A binder to this Fe2+/Zn2+ uptake regulation protein from Bacteroidales faces a chemically mixed surface. The site spans helices and strands, with nonpolar side chains lying beside acidic and basic ones, so covering the former risks stripping water from the latter. All structures and binding effects described here come from computation rather than measurement.

Target sequence: MATVNKIRDAGLKVTPQRKSVYEVMMRLRHATVDEIIAGVQKKDSSMTLSTIYRILDTFCKAGILSLVCHPGTGKCYYDICVTEHHHVFDGREIMDYMDPELTGMIRDYLLHRHFALGEIEKIQVQITLNKNNV

Starting minibinder, 66 residues: SEEAEFIEFIAYIKYKMKTMSLKERKEAVKKAMKEAMKKFPSLSPEYKKDLMHDSLETLFESLGNQ

A model of the two together, with the target as the first chain:
Amino acid sequence: MATVNKIRDAGLKVTPQRKSVYEVMMRLRHATVDEIIAGVQKKDSSMTLSTIYRILDTFCKAGILSLVCHPGTGKCYYDICVTEHHHVFDGREIMDYMDPELTGMIRDYLLHRHFALGEIEKIQVQITLNKNNV
Amino acid sequence: SEEAEFIEFIAYIKYKMKTMSLKERKEAVKKAMKEAMKKFPSLSPEYKKDLMHDSLETLFESLGNQ
């Protein structure tokens, strides 16, 4: 339903190939490289692995996906960043703060230490500004 | 497949580079290039260089000034 909007909202041109990769990731939620390749090629057997990877890399840069690698096994996973935004409170109002890089950094930290891949449903940070120091 | 393993290798390098300094990233890319040429012999050297260069662009000038 909101698949096309997510790509467009990240500032990316919507193409059939990007859409296909995103839909696979929405279904899998978190997946190894091999799982993503299998899922994409089941729908579009002509998409090359390099194309799939370039799209995954682009989605990570845009904050649509996070890349996490298990330090013990070296296995890498891509994880879908479902609608996440932060809040900034300036003493009067709460404002939405979209920072996919920050969300990704926090996710990577948590998955390295405390959580299995897929346990984290949502990451939301509240930032309260100190008006006396601004 | 060997190509899928190569892709995961690149992903792992990118993941490790997130916590590295610019100097460390430059060195990691050099080592990764050498390792990739040895580990994935069925893939053309040109293909490996092209994909790794595009993917590991963090060594391009934009990160040095941000």
């Amino acid at each position: 339903m909101a698949t096309v909007n997510k790509i467009r909202d990240a500032g990316l041109k919507v193409t059939p190939q990007r859409k296909s990769v995103y839909e696979v990731m929405m279904r899998l939620r978190h997946a190894t490289v091999d799982e993503i390749i299998a899922g994409v090629q089941k729908k579009d057997s002509s998409m090359t692995l390099s194309t799939i990877y370039r799209i995954l890399d682009t989605f990570c840069k845009a904050g649509i996906l996070s890349l996490v690698c298990h330090p013990g096994t070296g296995k890498c996973y891509y994880d879908i960043c479902v609608t996440e935004h932060h809040h900034v409170f300036d003493g009067r109002e709460i404002m939405d703060y979209m920072d996919p890089e920050l969300t990704g950094m926090i996710r990577d930290y948590l998955l390295h230490r405390h959580f299995a891949l897929g346990e984290i449903e949502k990451i939301q940070v509240q930032i309260t500004l100190n008006k006396n120091n601004v | 497949s060997e190509e899928a393993e190569f892709i995961e290798f690149i992903a792992y390098i990118k993941y490790k580079m997130k916590t590295m300094s610019l100097k460390e990233r430059k060195e990691a890319v050099k080592k990764a290039m050498k390792e990739a040429m040895k580990k994935f012999p069925s893939l053309s050297p040109e293909y490996k260089k092209d994909l790794m260069h595009d993917s590991l662009e963090t060594l391009f000038e934009s990160l040095g000034n941000q």

The binder meets the target through helices 1 and 3. Each step modifies the working design, the best so far, and is judged against it. Replacements always refer to binder residues.

## Step 1: D54E

Binder D54, in helix 3, rests against target R54 and forms a salt bridge with it. In the D54E variant, the predicted interaction is preserved. The longer glutamate keeps the packing but loses the bridge, apparently at little cost. The starting design is retained.

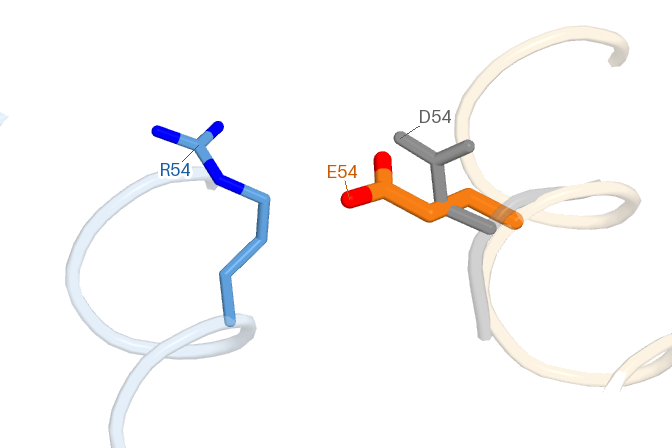
D54E beside target R54, with the old side chain gray, the new one orange and the target blue. Dashes in these pictures mark polar contacts in a single prediction; the text counts only contacts that most of the models share.

## Step 2: E3D, E8D, A11L

In helix 1, E3 touches target L49, and A11 touches target L67 and C76. Binder E8 meets target V33, pairs with K75 and hydrogen-bonds to the C76 backbone. These replacements greatly weaken predicted affinity. No reliable bound arrangement emerges, so shortened reach and crowding are only possible explanations.

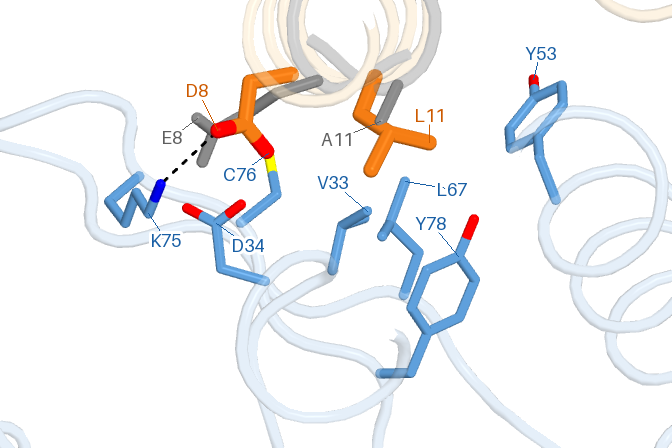
A11L and E8D with target V33, L67, K75 and C76.

## Step 3: I7F, K18R, L51M

Binder I7 lies against target V33, L49 and Y53, K18 grazes target L67, and L51 covers target S50, Y53 and R54. The variant is expected to bind worse. F7 exchanges target V33 for S50, R18 finds no lasting partner, and M51 keeps leucine's contacts. Binder E8 also leaves target V33, and D54 stops packing against target R54, suggesting a looser fit.

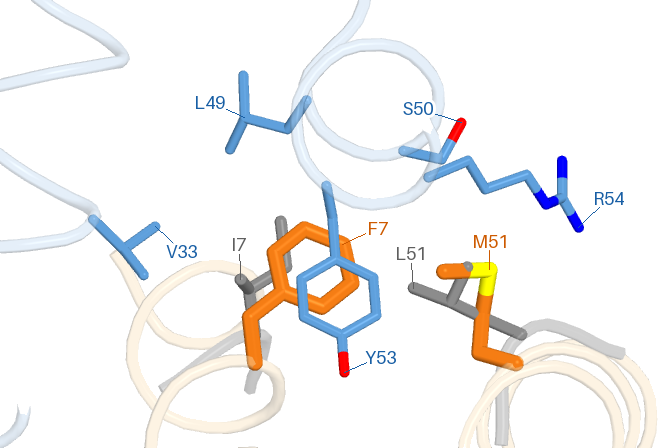
I7F and L51M with target V33, L49, S50, Y53 and R54.

## Step 4: I7F, Y12R, K14Q, D50E

Binder I7 meets target V33, L49 and Y53, while Y12 covers target C69, G74 and C76. Binder K14 pairs with target D57 but sits near the like-charged K61, and binder D50 brushes target R54. Once these replacements are made, the modelled interaction is strengthened, and all are carried forward.

F7 keeps isoleucine's partners and adds target I37, whereas R12 retains only target C76. Q14 hydrogen-bonds to target Y53 and D57, and E50 forms a salt bridge with target R54. Relieved repulsion and better charge pairing plausibly help. Since I7F also appears in step 3, any benefit from the ring may depend on its neighbours.

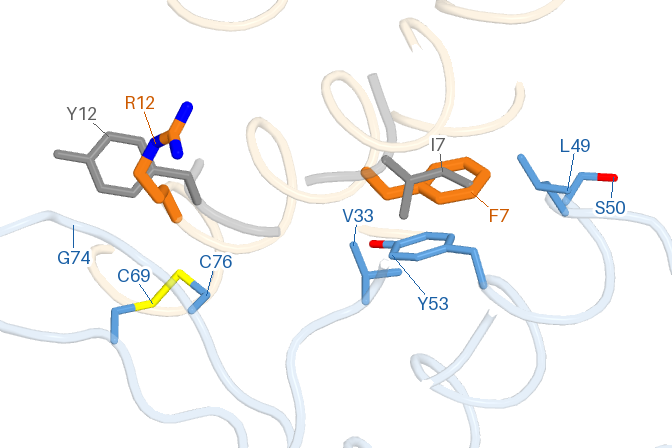
I7F and Y12R with target V33, L49, Y53, C69 and C76.

## Step 5: E8R, Q14F, L51Y

Binder E8 engages target K75 and the C76 backbone, Q14 bonds to target Y53 and D57, and L51 touches target Y53 and R54. Predicted binding worsens sharply, leaving no dependable model of the complex. Arginine may repel target K75, and phenylalanine cannot supply glutamine's hydrogen bonds.

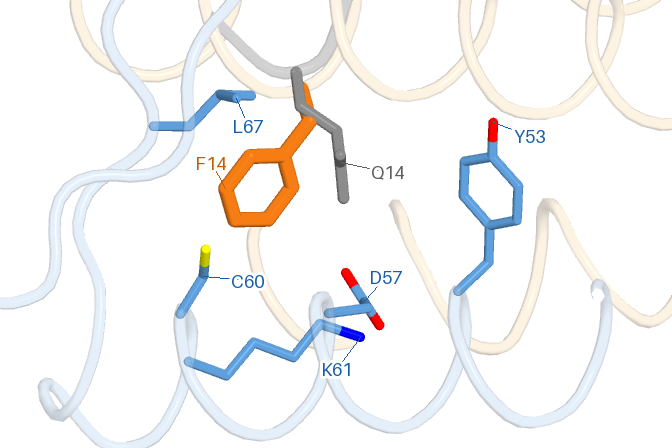
Q14F with target Y53, D57, K61 and L67.

## Step 6: A11P, K23E, T58S

Binder A11 sits on target L67 and C76, K23 in helix 2 has no regular target partner, and T58 skims target K61. In this variant, the computed interaction is weakened. P11 adds target Y53 and S58 settles against target K61, but F7 loses target V33 and I37. Proline may distort helix 1, although its effect is not isolated.

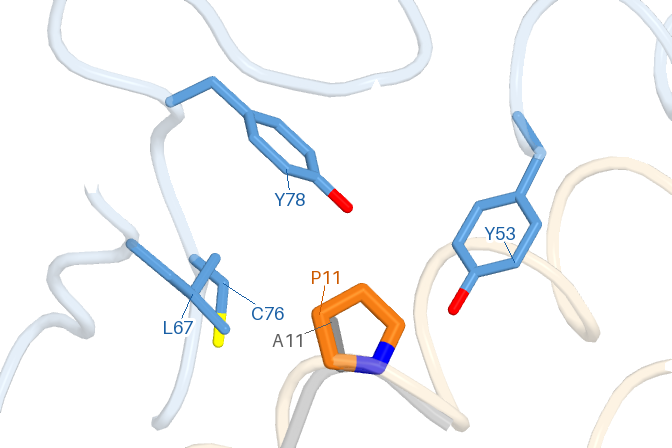
A11P with target Y53, L67, C76 and Y78.

## Step 7: A11F, R12H, Q14Y

Binder A11 contacts target L67 and C76, R12 touches target C76, and Q14 bonds to target Y53 and D57. The combination severely reduces predicted affinity, and the binder's placement becomes uncertain. Rings clustered on this stretch of helix may prevent a close approach.

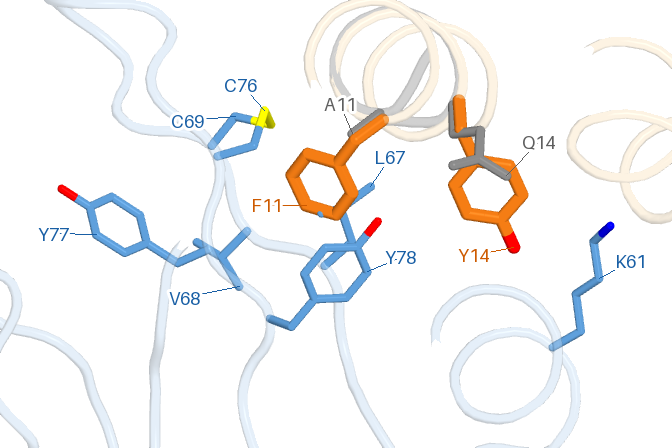
A11F and Q14Y, laid onto the earlier design's pose, with target K61, L67, C76 and Y78.

## Step 8: A4I

Binder A4 only just reaches target V33, D34 and I37. The A4I variant is predicted to bind better and becomes the working design. I4 packs against target D34 and I37, probably filling space that a methyl group leaves open. Binder E8 regains target V33 but approaches the like-charged D34 and loses its bond to the C76 backbone. Here the net gain can be assigned to a single replacement.

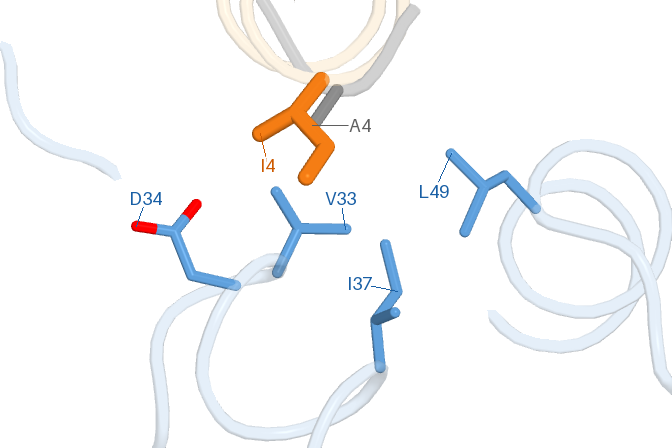
A4I with target V33, D34, I37 and L49.

## Step 9: A28L

Binder A28, in helix 2, makes no persistent target contact. Once A28L is made, the modelled interaction remains about the same. Leucine also stays clear of the target, which likely explains the result, and it is not adopted.

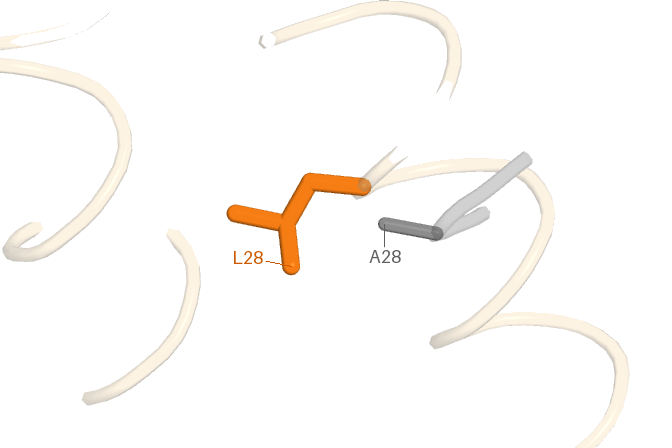
A28L, with no target residue close enough to be drawn.

## Step 10: A11P, L51M, D54E

Binder A11 touches target L67 and C76, and L51 touches target Y53 and R54. Binder D54 pairs with target R54 and has a backbone hydrogen bond with target K61. Predicted binding holds, and the working design is unchanged. The new residues keep these contacts, M51 adds target S50, and S55 regains target Y53. These gains may offset packing lost by binder I4 and F7, so proline at position 11 seems tolerable in some settings.

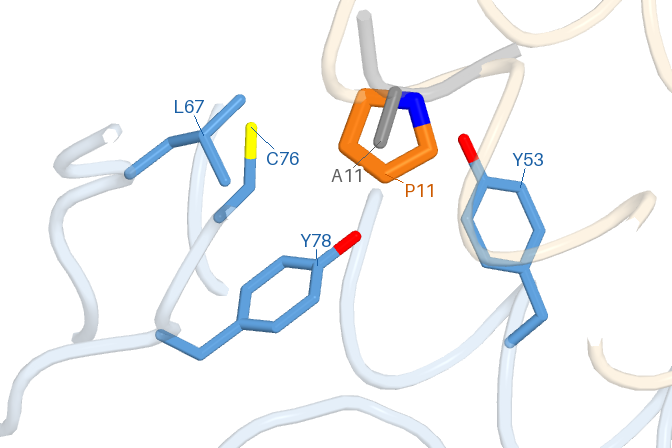
A11P amid target Y53, L67, C76 and Y78.

## Step 11: F7V, K18A, D54N

Binder F7 spans target V33, I37, L49 and Y53, K18 bonds to the backbone of target L67, and D54 pairs with target R54. In this variant, the predicted interaction is much weaker. V7 reaches only target V33 and Y53, A18 loses the hydrogen bond, and neutral N54 cannot form the salt bridge. Each loss could contribute.

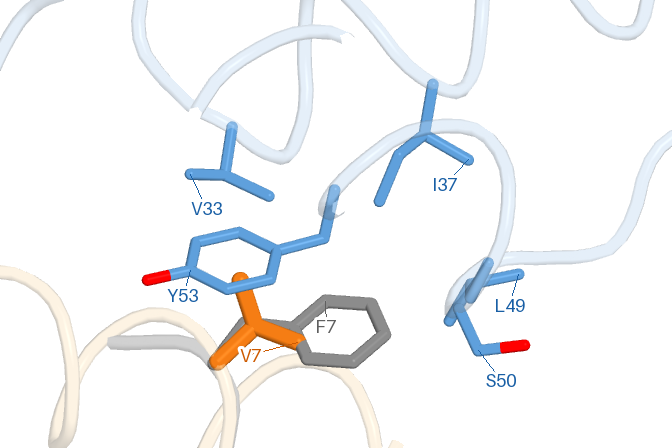
F7V with target V33, I37, L49 and Y53.

## Step 12: F7L, Y15L, D54N

Binder F7 and D54 start with those same contacts, while Y15 lies across target strand residues L67, V68 and C69. These replacements lower computed affinity drastically, and no trustworthy complex is obtained. Leucines may cover too little of the surface that the rings occupy, compounding the loss of charge.

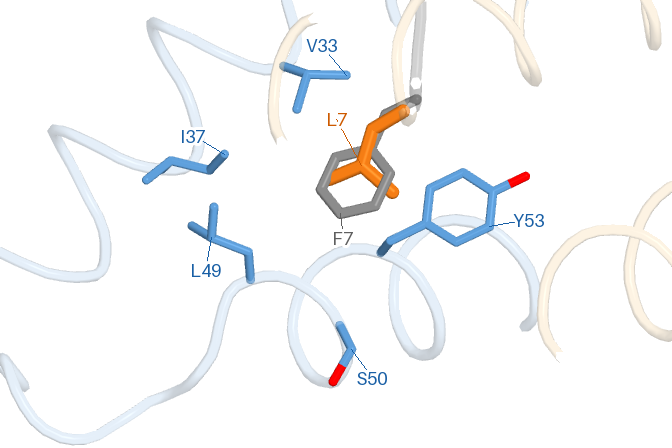
F7L with target V33, I37, L49 and Y53.

## Step 13: E3A, E8D, Y15F, L51F

Binder E3 touches target L49, and E8 engages target V33 and K75. Binder Y15 covers target L67 through C69, and L51 meets target Y53 and R54. The variant is expected to bind far worse. Without a credible bound structure, contacts cannot identify the cause.

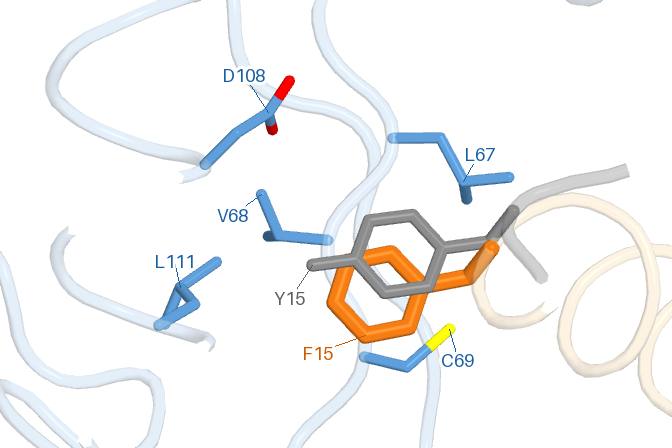
Y15F with target L67, V68 and C69.

## Step 14: I4S, A11L, R12P

Binder I4 rests on target D34 and I37, A11 on target L67 and C76, and R12 on target G74 and C76. With these replacements, the modelled interaction is badly undermined. S4 makes only glancing contact, and P12 keeps just target C76. L11 adds target V33, Y53 and Y78, yet binder F7 and E8 lose partners. Leucine may wedge the surfaces apart while proline strains the helix, so extra contacts at one position need not mean a better fit.

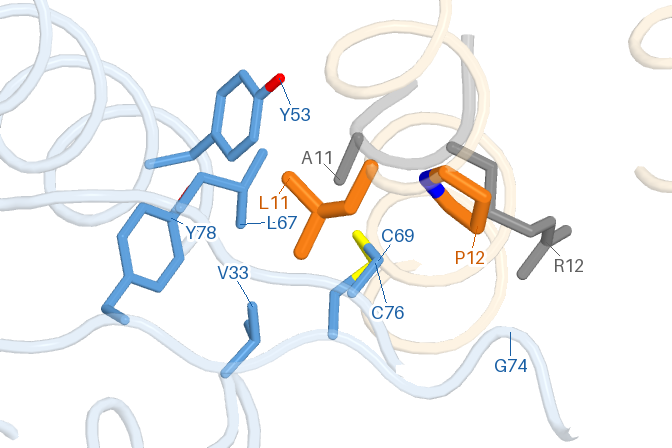
A11L and R12P with target V33, Y53, L67, C76 and Y78.

## Step 15: F7I, E8K, I10E, K18H

Binder F7 covers target V33, I37, L49 and Y53, and E8 engages target V33 and K75. Binder I10 grazes target Y53, and K18 bonds to the backbone of target L67. Predicted binding falls steeply. I7 retains only target L49 and Y53, H18 disengages, and E10 places a charge against target Y53. A new salt bridge from K8 to target D34 apparently cannot compensate.

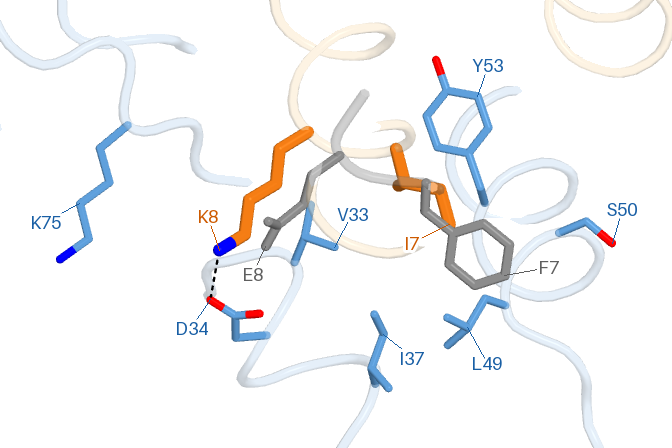
F7I and E8K with target V33, D34, I37, Y53 and K75.

## Step 16: D54E, T58E, F60I

In helix 3, D54 engages target R54 and K61, T58 hydrogen-bonds to target K61, and F60 has no stable target contact. In this variant, the predicted interaction is strengthened, and all three replacements are kept. E54 preserves aspartate's interactions, neither E58 nor I60 holds onto the target, and E8 loses its bridge to target K75. The contacts do not explain the gain, though added negative charge near target K61 might contribute.

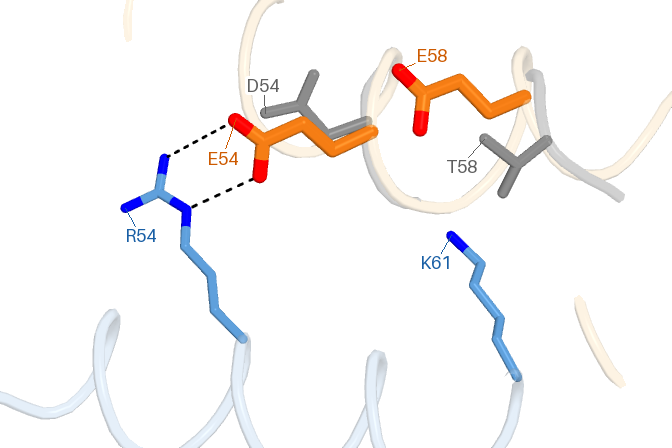
D54E and T58E with target R54 and K61.

## Step 17: I4L, E8F, A11W, R12Y

Binder I4 meets target D34 and I37, and E8 meets target V33. Binder A11 touches target L67 and C76, and R12 touches target G74 and C76. The combination greatly weakens predicted affinity and leaves the binding geometry unresolved. The added bulk may keep helix 1 from seating against the strands.

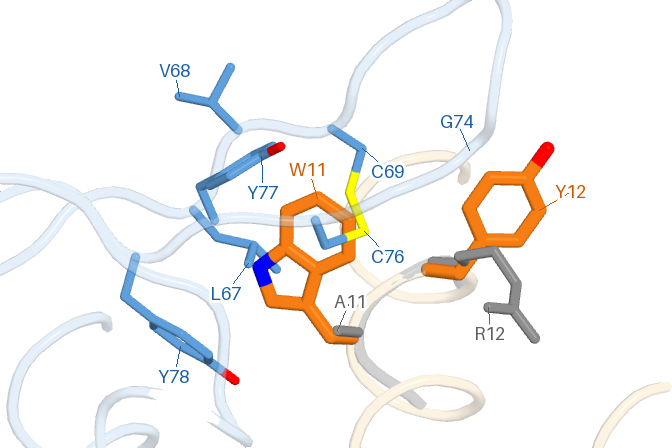
A11W and R12Y, laid onto the earlier design's pose, with target L67, C69, G74, C76 and Y78.

## What the predictions favor

The best design comes from step 16 and is predicted to bind far better than the start. It carries A4I, I7F, Y12R, K14Q, D50E, D54E, T58E and F60I.

Final sequence: SEEIEFFEFIARIQYKMKTMSLKERKEAVKKAMKEAMKKFPSLSPEYKKELMHESLEELIESLGNQ

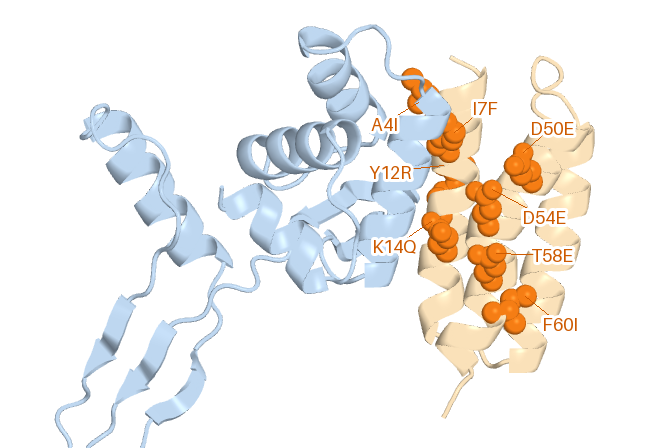
The final complex, with the target pale blue, the binder pale orange and side chains that differ from the start as orange spheres.

Along binder helix 1, the predictions favor substantial hydrophobic side chains around a small central one. Isoleucine at position 4, the only individually established gain, meets target D34 and I37. Phenylalanine at 7 covers target L49 and Y53, alanine at 11 fits against target L67 and C76, and tyrosine at 15 lies along target L67 through C69. Hydrogen bonds come from neutral glutamine at 14 to target D57 and from lysine at 18 to the backbone of target L67. On helix 3, the favored arrangement has acids at 50 and 54 pairing with target R54, and leucine at 51 against target Y53 and R54.

The predictions disfavor leucine or aromatic residues at binder position 11, rings at 14, smaller side chains at 7, removal of the charge at 54, and replacement of E8 or Y15. These cautions all come from combined replacements, so the cost of each alone remains uncertain.